# Designing a minibinder against a bilaterian ferroxidase

The binder covers a face of this ferroxidase built from β-strands and their connecting loops, with an exposed tryptophan on the strands and a cluster of arginines to one side. All structures and binding outcomes here came from computation, and none was measured in an experiment.

Target sequence: MGGVFTGTAHCCVRCVRYHDPVVVDVTPREPLSPATYEAVCEETLESLCSALEELLETAASQPGVDVELSNGVLTVKLGEAGTYVINKQSPNQQIWLSSPVSGPKRYDFVDDGWVYRRDGLQLHELLSRELSQLLGTSVDLSSCSHTGS

Starting binder, 93 residues: MISEEEIDDIIDDLMQGAWEAQKEIEKDAKSMTEEEIYEEFRAAFREFTERVARKHGLSAEELYRVLDSADLGPNSREILAKTYMIILLAKKQ

At the start, the binder's first helix set D8, D9 and D12 against the target's arginine cluster (R106, R117 and R118). Further along it, I11, M15 and W19 lay across the patch formed by target W96, G103, P104 and R106. The fourth helix rested on target K77, T83, V85, W96 and S98. Each candidate was made from the best design so far and compared with it, and every change refers to a binder residue.

1. The effect of D8→E + I11→L on predicted binding was favorable. The longer glutamate kept the salt bridges to target R106 and R117, added packing on R117, and made its backbone hydrogen bond with R106 instead of R118. Leucine lay against R106 as isoleucine had. The binder shifted, and its S76 gained a hydrogen bond to target Q89. Neither change could be credited alone, and both were carried forward.

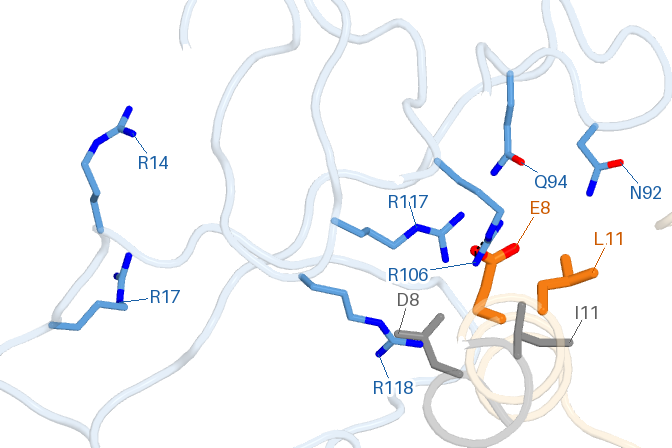
D8→E + I11→L near target R106, R117 and R118, with old side chains in gray, new ones in orange and target residues in blue. In every panel, a dashed line is a polar contact in that particular model; the text follows the consensus of the predictions, so the two can differ.

2. With T83→H + I86→Y swapped in, the design was predicted to bind more weakly. Binder residue 83 left target V85 for W96, while the tyrosine settled on V73, which isoleucine had only grazed. The binder moved, losing the hold of Y84 on target S98 and of S76 on Q89. The two larger rings may have unseated the fourth helix.

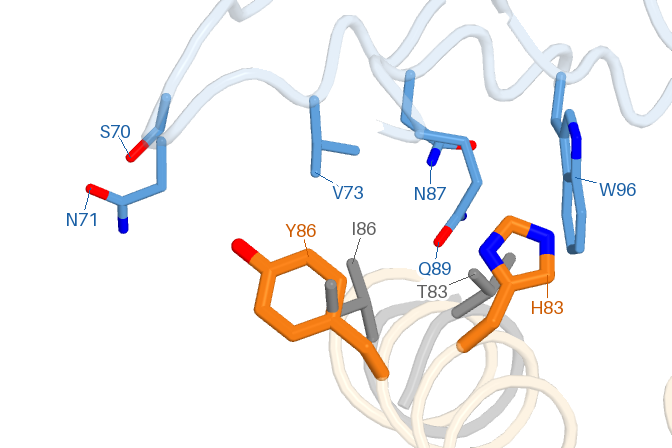
T83→H + I86→Y near target V73, N87 and W96, with the old binder laid onto the new pose.

3. For the binder carrying E4→Y + L11→D, the modelled association was disfavored relative to the best design so far. Residue 4, previously without a lasting contact, reached target D25, V26 and N92, and D11 replaced packing on R106 with a salt bridge. These contacts belonged to a different binding pose, so they were not simple additions to the existing interface.

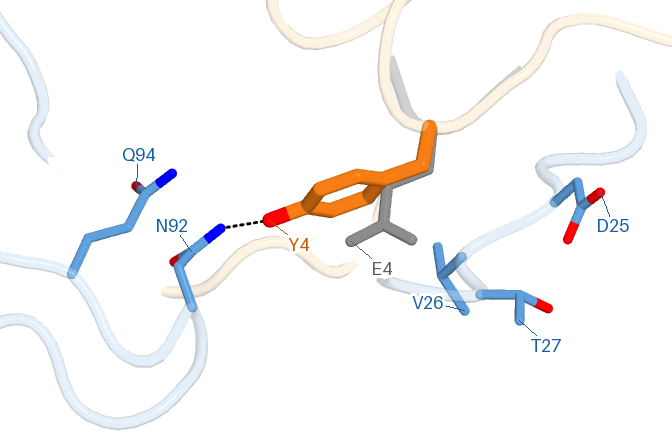
E4→Y near target D25, V26 and N92, with the old binder laid onto the new pose.

4. L11→F + L72→D had a detrimental effect on predicted binding. Phenylalanine touched target W96 as well as R106, and residue 72, once at the margin, made a salt bridge to R106 and a backbone hydrogen bond to N92. However, the binder shifted, and its S76, T83 and Y84 all lost interactions. The new contacts apparently did not repay that loss along the fourth helix.

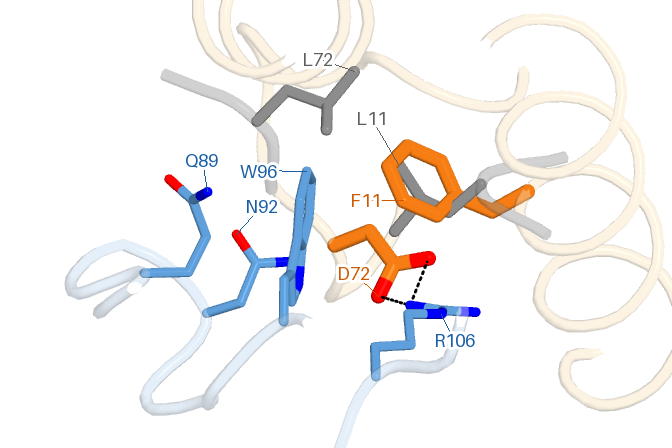
L11→F + L72→D near target N92, W96 and R106.

5. Introducing E5→Q + E8→Y + L11→P gave a weaker predicted binder. Residue 5 had contributed little and now drifted clear. Tyrosine kept the backbone hydrogen bond to target R106 and the packing on R117 but, being uncharged, gave up both salt bridges. Proline scarcely reached R106, and it also tends to disrupt helices. Either the lost charge or the proline could have been responsible.

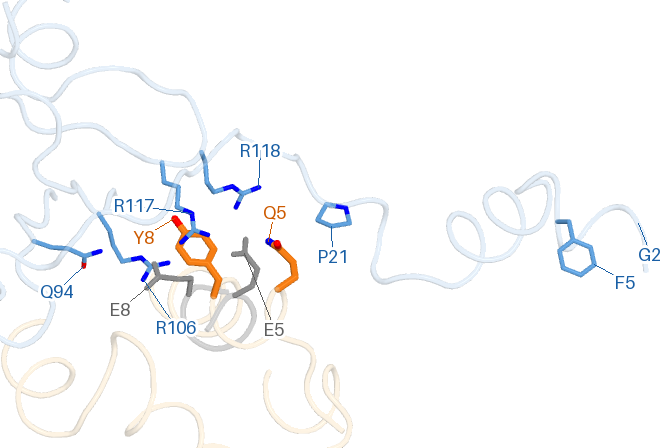
E8→Y + E5→Q near target R106, R117 and R118.

6. With D12→K + W19→N, predicted association was strongly disfavored, and the binder could not be placed reliably. D12 had paired with target R106 and R118, which would be expected to repel a lysine. W19 had covered G103 and P104 and hydrogen-bonded to the S99 backbone, a span too large for asparagine. Without a trustworthy structure, both explanations remained inferences.

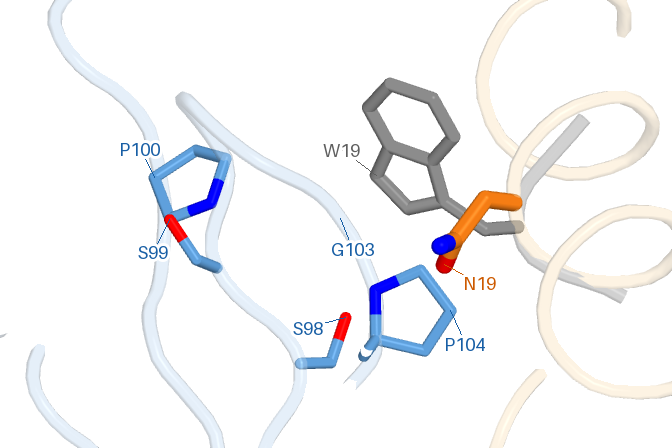
W19→N near target S99, G103 and P104, with the variant laid onto the earlier design's pose.

7. The computed effect of M15→F + D71→M was strongly detrimental. Phenylalanine met the same target residues as methionine had (W96, P104 and R106), and the formerly peripheral residue 71 now lay on N92 and W96. Yet the binder moved, losing the backbone hydrogen bond from E8 to R106 and its contacts with Q89 and V85. A rigid ring may have fitted less well than flexible methionine, though residue 71 could also have driven the shift.

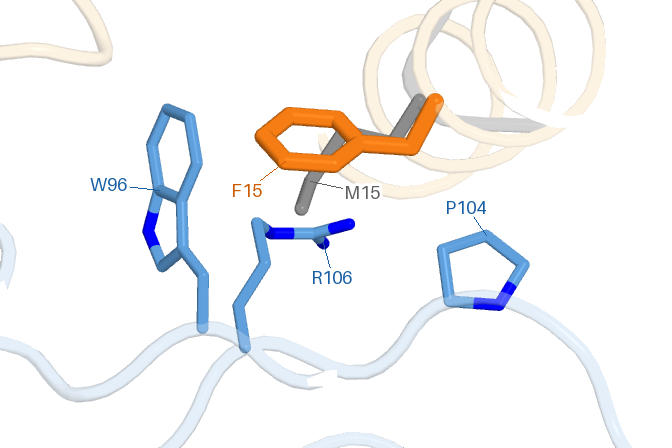
M15→F near target W96, P104 and R106, with the old binder laid onto the new pose.

8. Swapping in E8→R + I79→L left a much weaker predicted binder. Arginine found a salt bridge to target D108, but it put positive charge beside R106 and R117, where glutamate had been attracted. Leucine made fuller contact than isoleucine, reaching target N87, Q89 and W96. The charge reversal was the likelier cause.

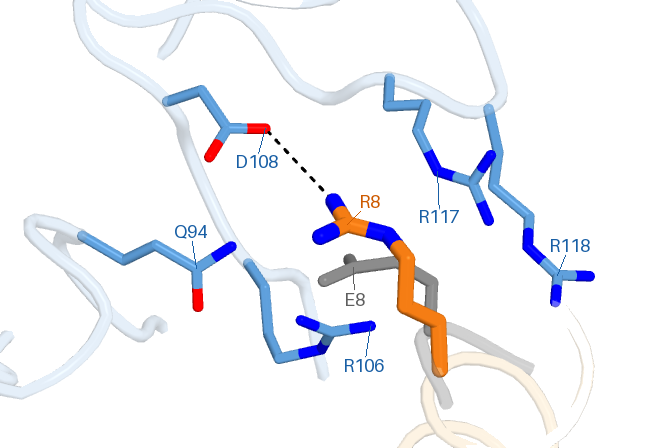
E8→R among target R106, D108 and R117.

9. For the candidate with E8→R + D12→E, modelled association fell far below that of the best design so far. E12 preserved the salt bridges to target R106 and R118 and added a hydrogen bond to Y116, so it looked a reasonable substitute. R8 lost the salt bridges of glutamate and sat near target R29 and R117, again suggesting repulsion.

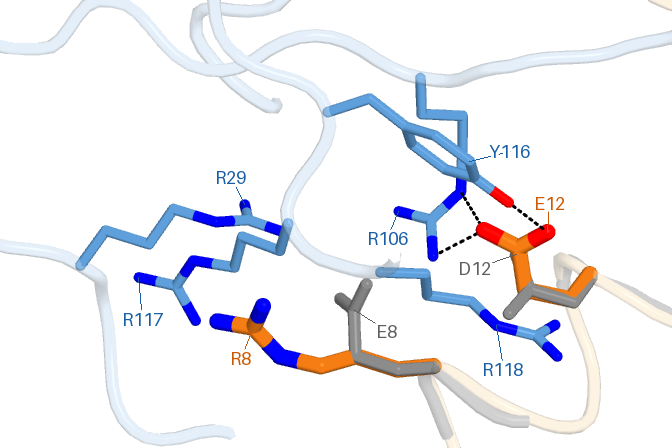
E8→R + D12→E near target R29, R106, Y116, R117 and R118, with the old binder laid onto the new pose.

10. E8→R + I79→G was very unfavorable for predicted binding. R8 again paired with target D108 while crowding R106 and R117. Glycine removed the light touch of residue 79 on the target, and the hydrogen bond from binder S76 to Q89 disappeared. Arginine at position 8 had now fared badly with three different partners, which strengthened the case against it.

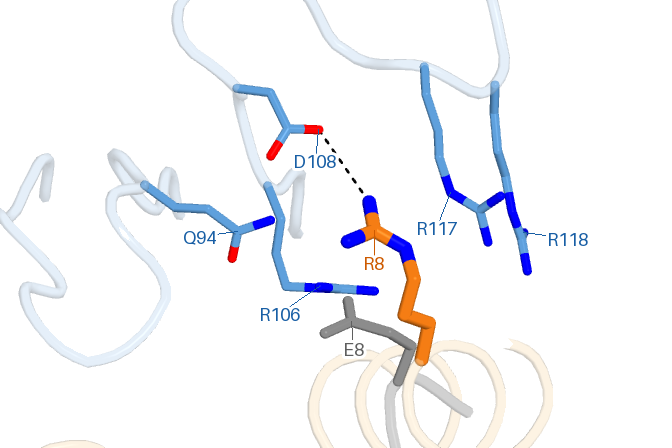
E8→R beside target R106, D108, R117 and R118.

11. With E8→D + W19→Y + S59→T in place, the design was predicted to bind about as well as the best design so far. Aspartate made the same kinds of contact with target R106 and R117 as glutamate had. Tyrosine still covered G103 and P104, though without the hydrogen bond to S99, and residue 59 stayed off the target. Acidity at 8 and an aromatic ring at 19 seemed to matter more than the exact residues. These changes were not kept.

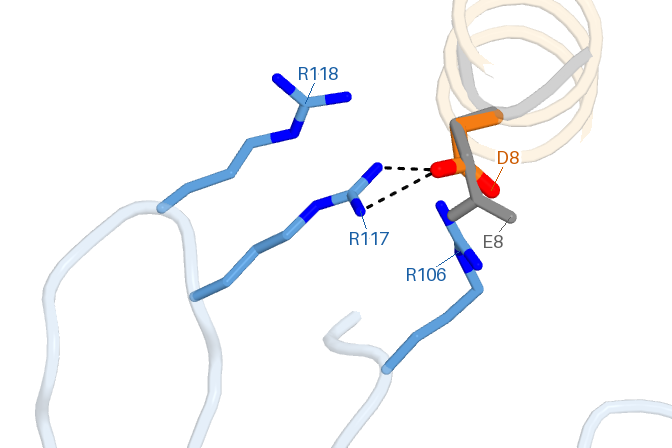
E8→D near target R106, R117 and R118, with the old binder laid onto the new pose.

12. Association was strongly disfavored in the prediction for M15→L + W19→Q, and no dependable binding pose emerged. The original pair had covered the target from W96 and R106 across to G103 and P104. As in candidate 6, a smaller polar residue had replaced the ring at 19, which pointed to that position, although leucine at 15 may have shared the blame.

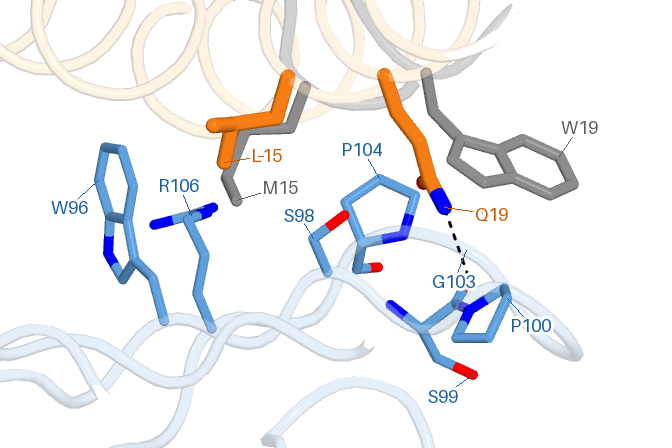
M15→L + W19→Q near target W96, S99, G103, P104 and R106.

13. The predicted effect of L11→Y + S76→H + I79→L was strongly negative. The binder took a different pose, with tyrosine against target W96 and R106. Histidine lost the hydrogen bond of serine to Q89, and residue 79 no longer touched the target. The added bulk at 11 or 76 may have been hard to accommodate in the original arrangement.

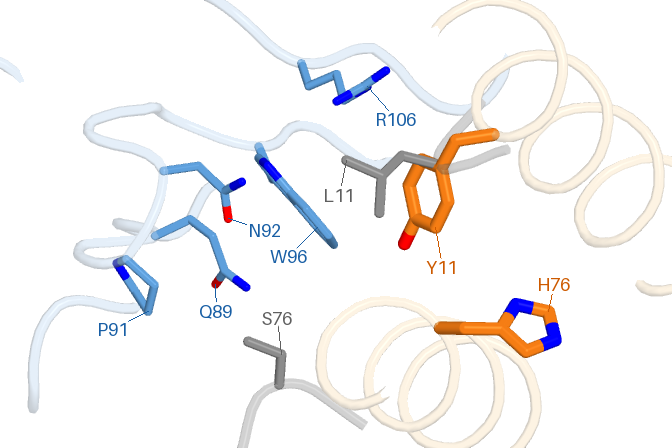
L11→Y + S76→H near target Q89, W96 and R106.

14. Putting in M15→I + A70→L produced a much weaker binder in the model. Isoleucine kept the contacts with target W96, P104 and R106, and residue 70 touched the target neither before nor after. The binder shifted, though, breaking the E8 salt bridge to target R117 and the hydrogen bonds to S99 and Q89. The local contacts did not explain this, but every replacement for M15 had now accompanied a large predicted loss.

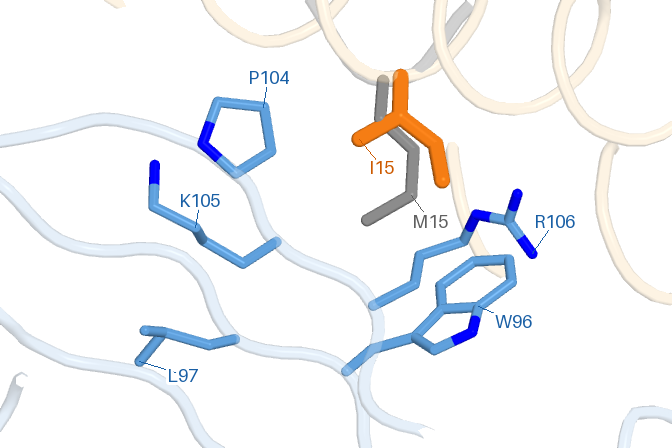
M15→I near target W96, P104 and R106.

15. For the binder bearing I86→Q + I87→V, computed association was far less favorable. I87 had rested on target T83 and V85, whereas the shorter valine made no lasting contact, and glutamine lost even the faint contacts of I86. Binder A90 also came away from target K77. This end of the fourth helix probably depended on nonpolar side chains large enough to reach the strands.

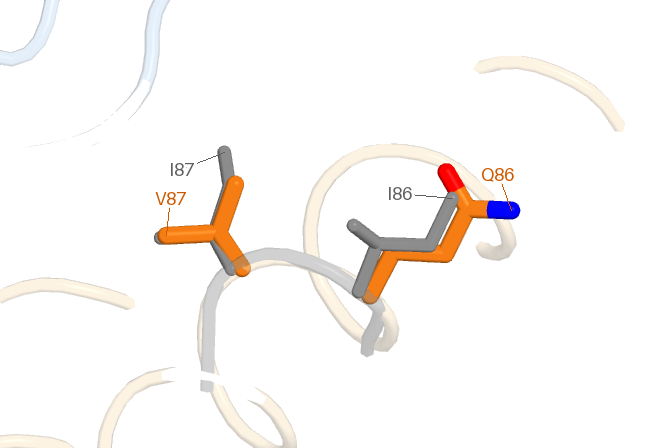
I87→V + I86→Q, with the old binder laid onto the new pose and no target residue close enough to be drawn.

16. M1→G + Q16→M + S76→T had a favorable effect on predicted binding. Residue 1 remained off the target. Methionine packed on target P104, which glutamine had only brushed, and threonine traded the hydrogen bond to Q89 for contact with W96. Binder N75 and I79 gained packing on P91 and W96, respectively, while W19 lost its hydrogen bond to S99. Better nonpolar coverage plausibly explained the gain, and all three changes were carried forward.

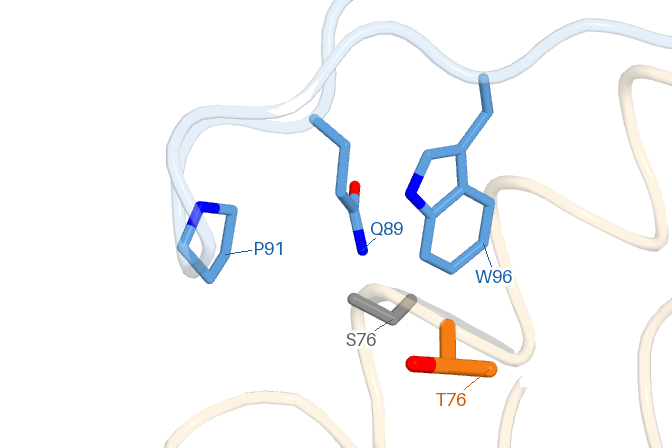
S76→T near target Q89, P91 and W96.

17. After I2→L + T76→E + Y84→F, the design was predicted to bind far more weakly. Residue 2 stayed out of contact. Glutamate gave up the packing of threonine on target W96, and phenylalanine, lacking the tyrosine hydroxyl, lost both the hydrogen bond and the packing on S98. As the binder shifted, its L11 also left W96 and R106. Either change in the fourth helix could have loosened the fit.

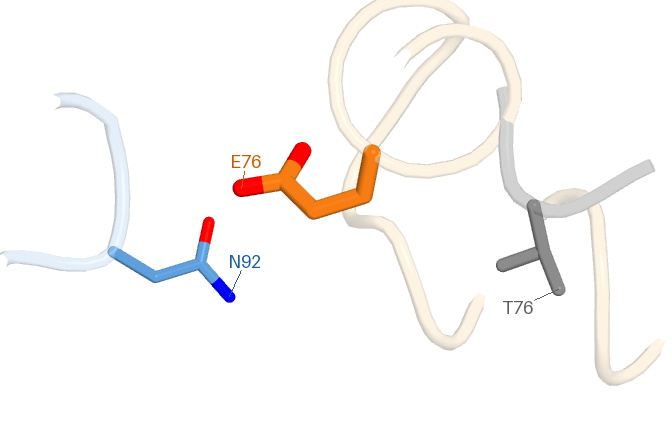
T76→E near target N92, with the old binder laid onto the new pose.

18. With N75→A + I79→W, predicted association was favored over that of the best design so far. Alanine gave up the hydrogen bond to target Q89 and most of the contact with P91. Tryptophan kept the packing on W96, extended it to S98 and hydrogen-bonded to target N87, as suits a broad ring with an NH group on a partly polar surface. Binder W19 regained its bond to S99, and K91 paired with target E80. The tryptophan was the likelier source of the gain, though it was not tested alone. Both changes were kept.

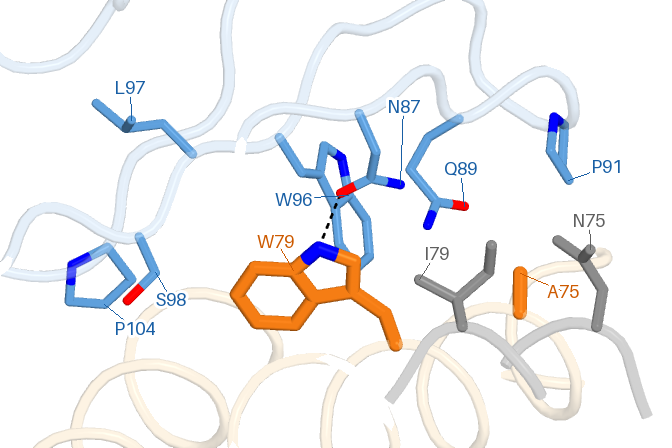
I79→W + N75→A near target N87, Q89, P91, W96 and S98.

Candidate 18 was the best design overall, with a confidently modelled interface and much stronger predicted binding than the starting binder. It carried M1→G + D8→E + I11→L + Q16→M + N75→A + S76→T + I79→W.

Final sequence: GISEEEIEDILDDLMMGAWEAQKEIEKDAKSMTEEEIYEEFRAAFREFTERVARKHGLSAEELYRVLDSADLGPATREWLAKTYMIILLAKKQ

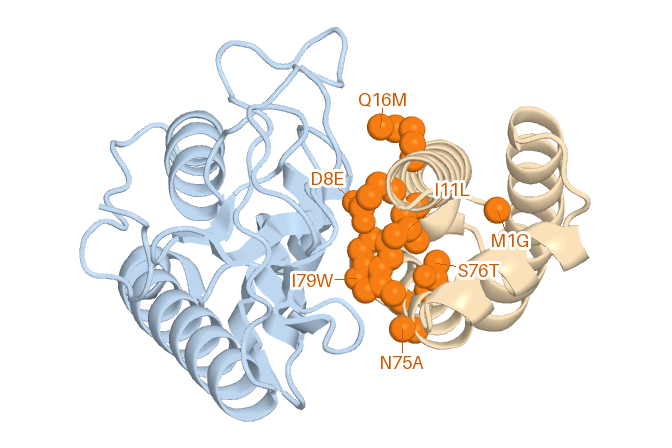
The whole final complex, with the target in pale blue, the binder in pale orange and the side chains that differ from the start as orange spheres.

## What this target wants from a binder

The predictions favored acidic residues at binder positions 8, 9 and 12, facing target R106, R117 and R118. Either glutamate or aspartate served at 8. Beside them, the target's W96 and P104 patch was best covered by leucine at 11, methionine at 15 and 16, and an aromatic ring at 19, where tryptophan or tyrosine served.

On the fourth helix, the favored design had a small threonine at 76, tryptophan at 79 against target N87, W96 and S98, and tyrosine at 84 bonded to S98. Binder T83 and I87 covered target V85, and binder K30 and K91 paired with target E80 at the edge.

The predictions argued against positive charge facing the arginines, a small polar residue at 19, replacing M15, shortening I87, and bulky or charged residues at 11 and 76. Because changes always came in groups, these preferences are inferences, firmest where a pattern recurred. New contacts often failed to help when the binder moved and lost others, so the predictions favored filling out the interface while preserving its pose.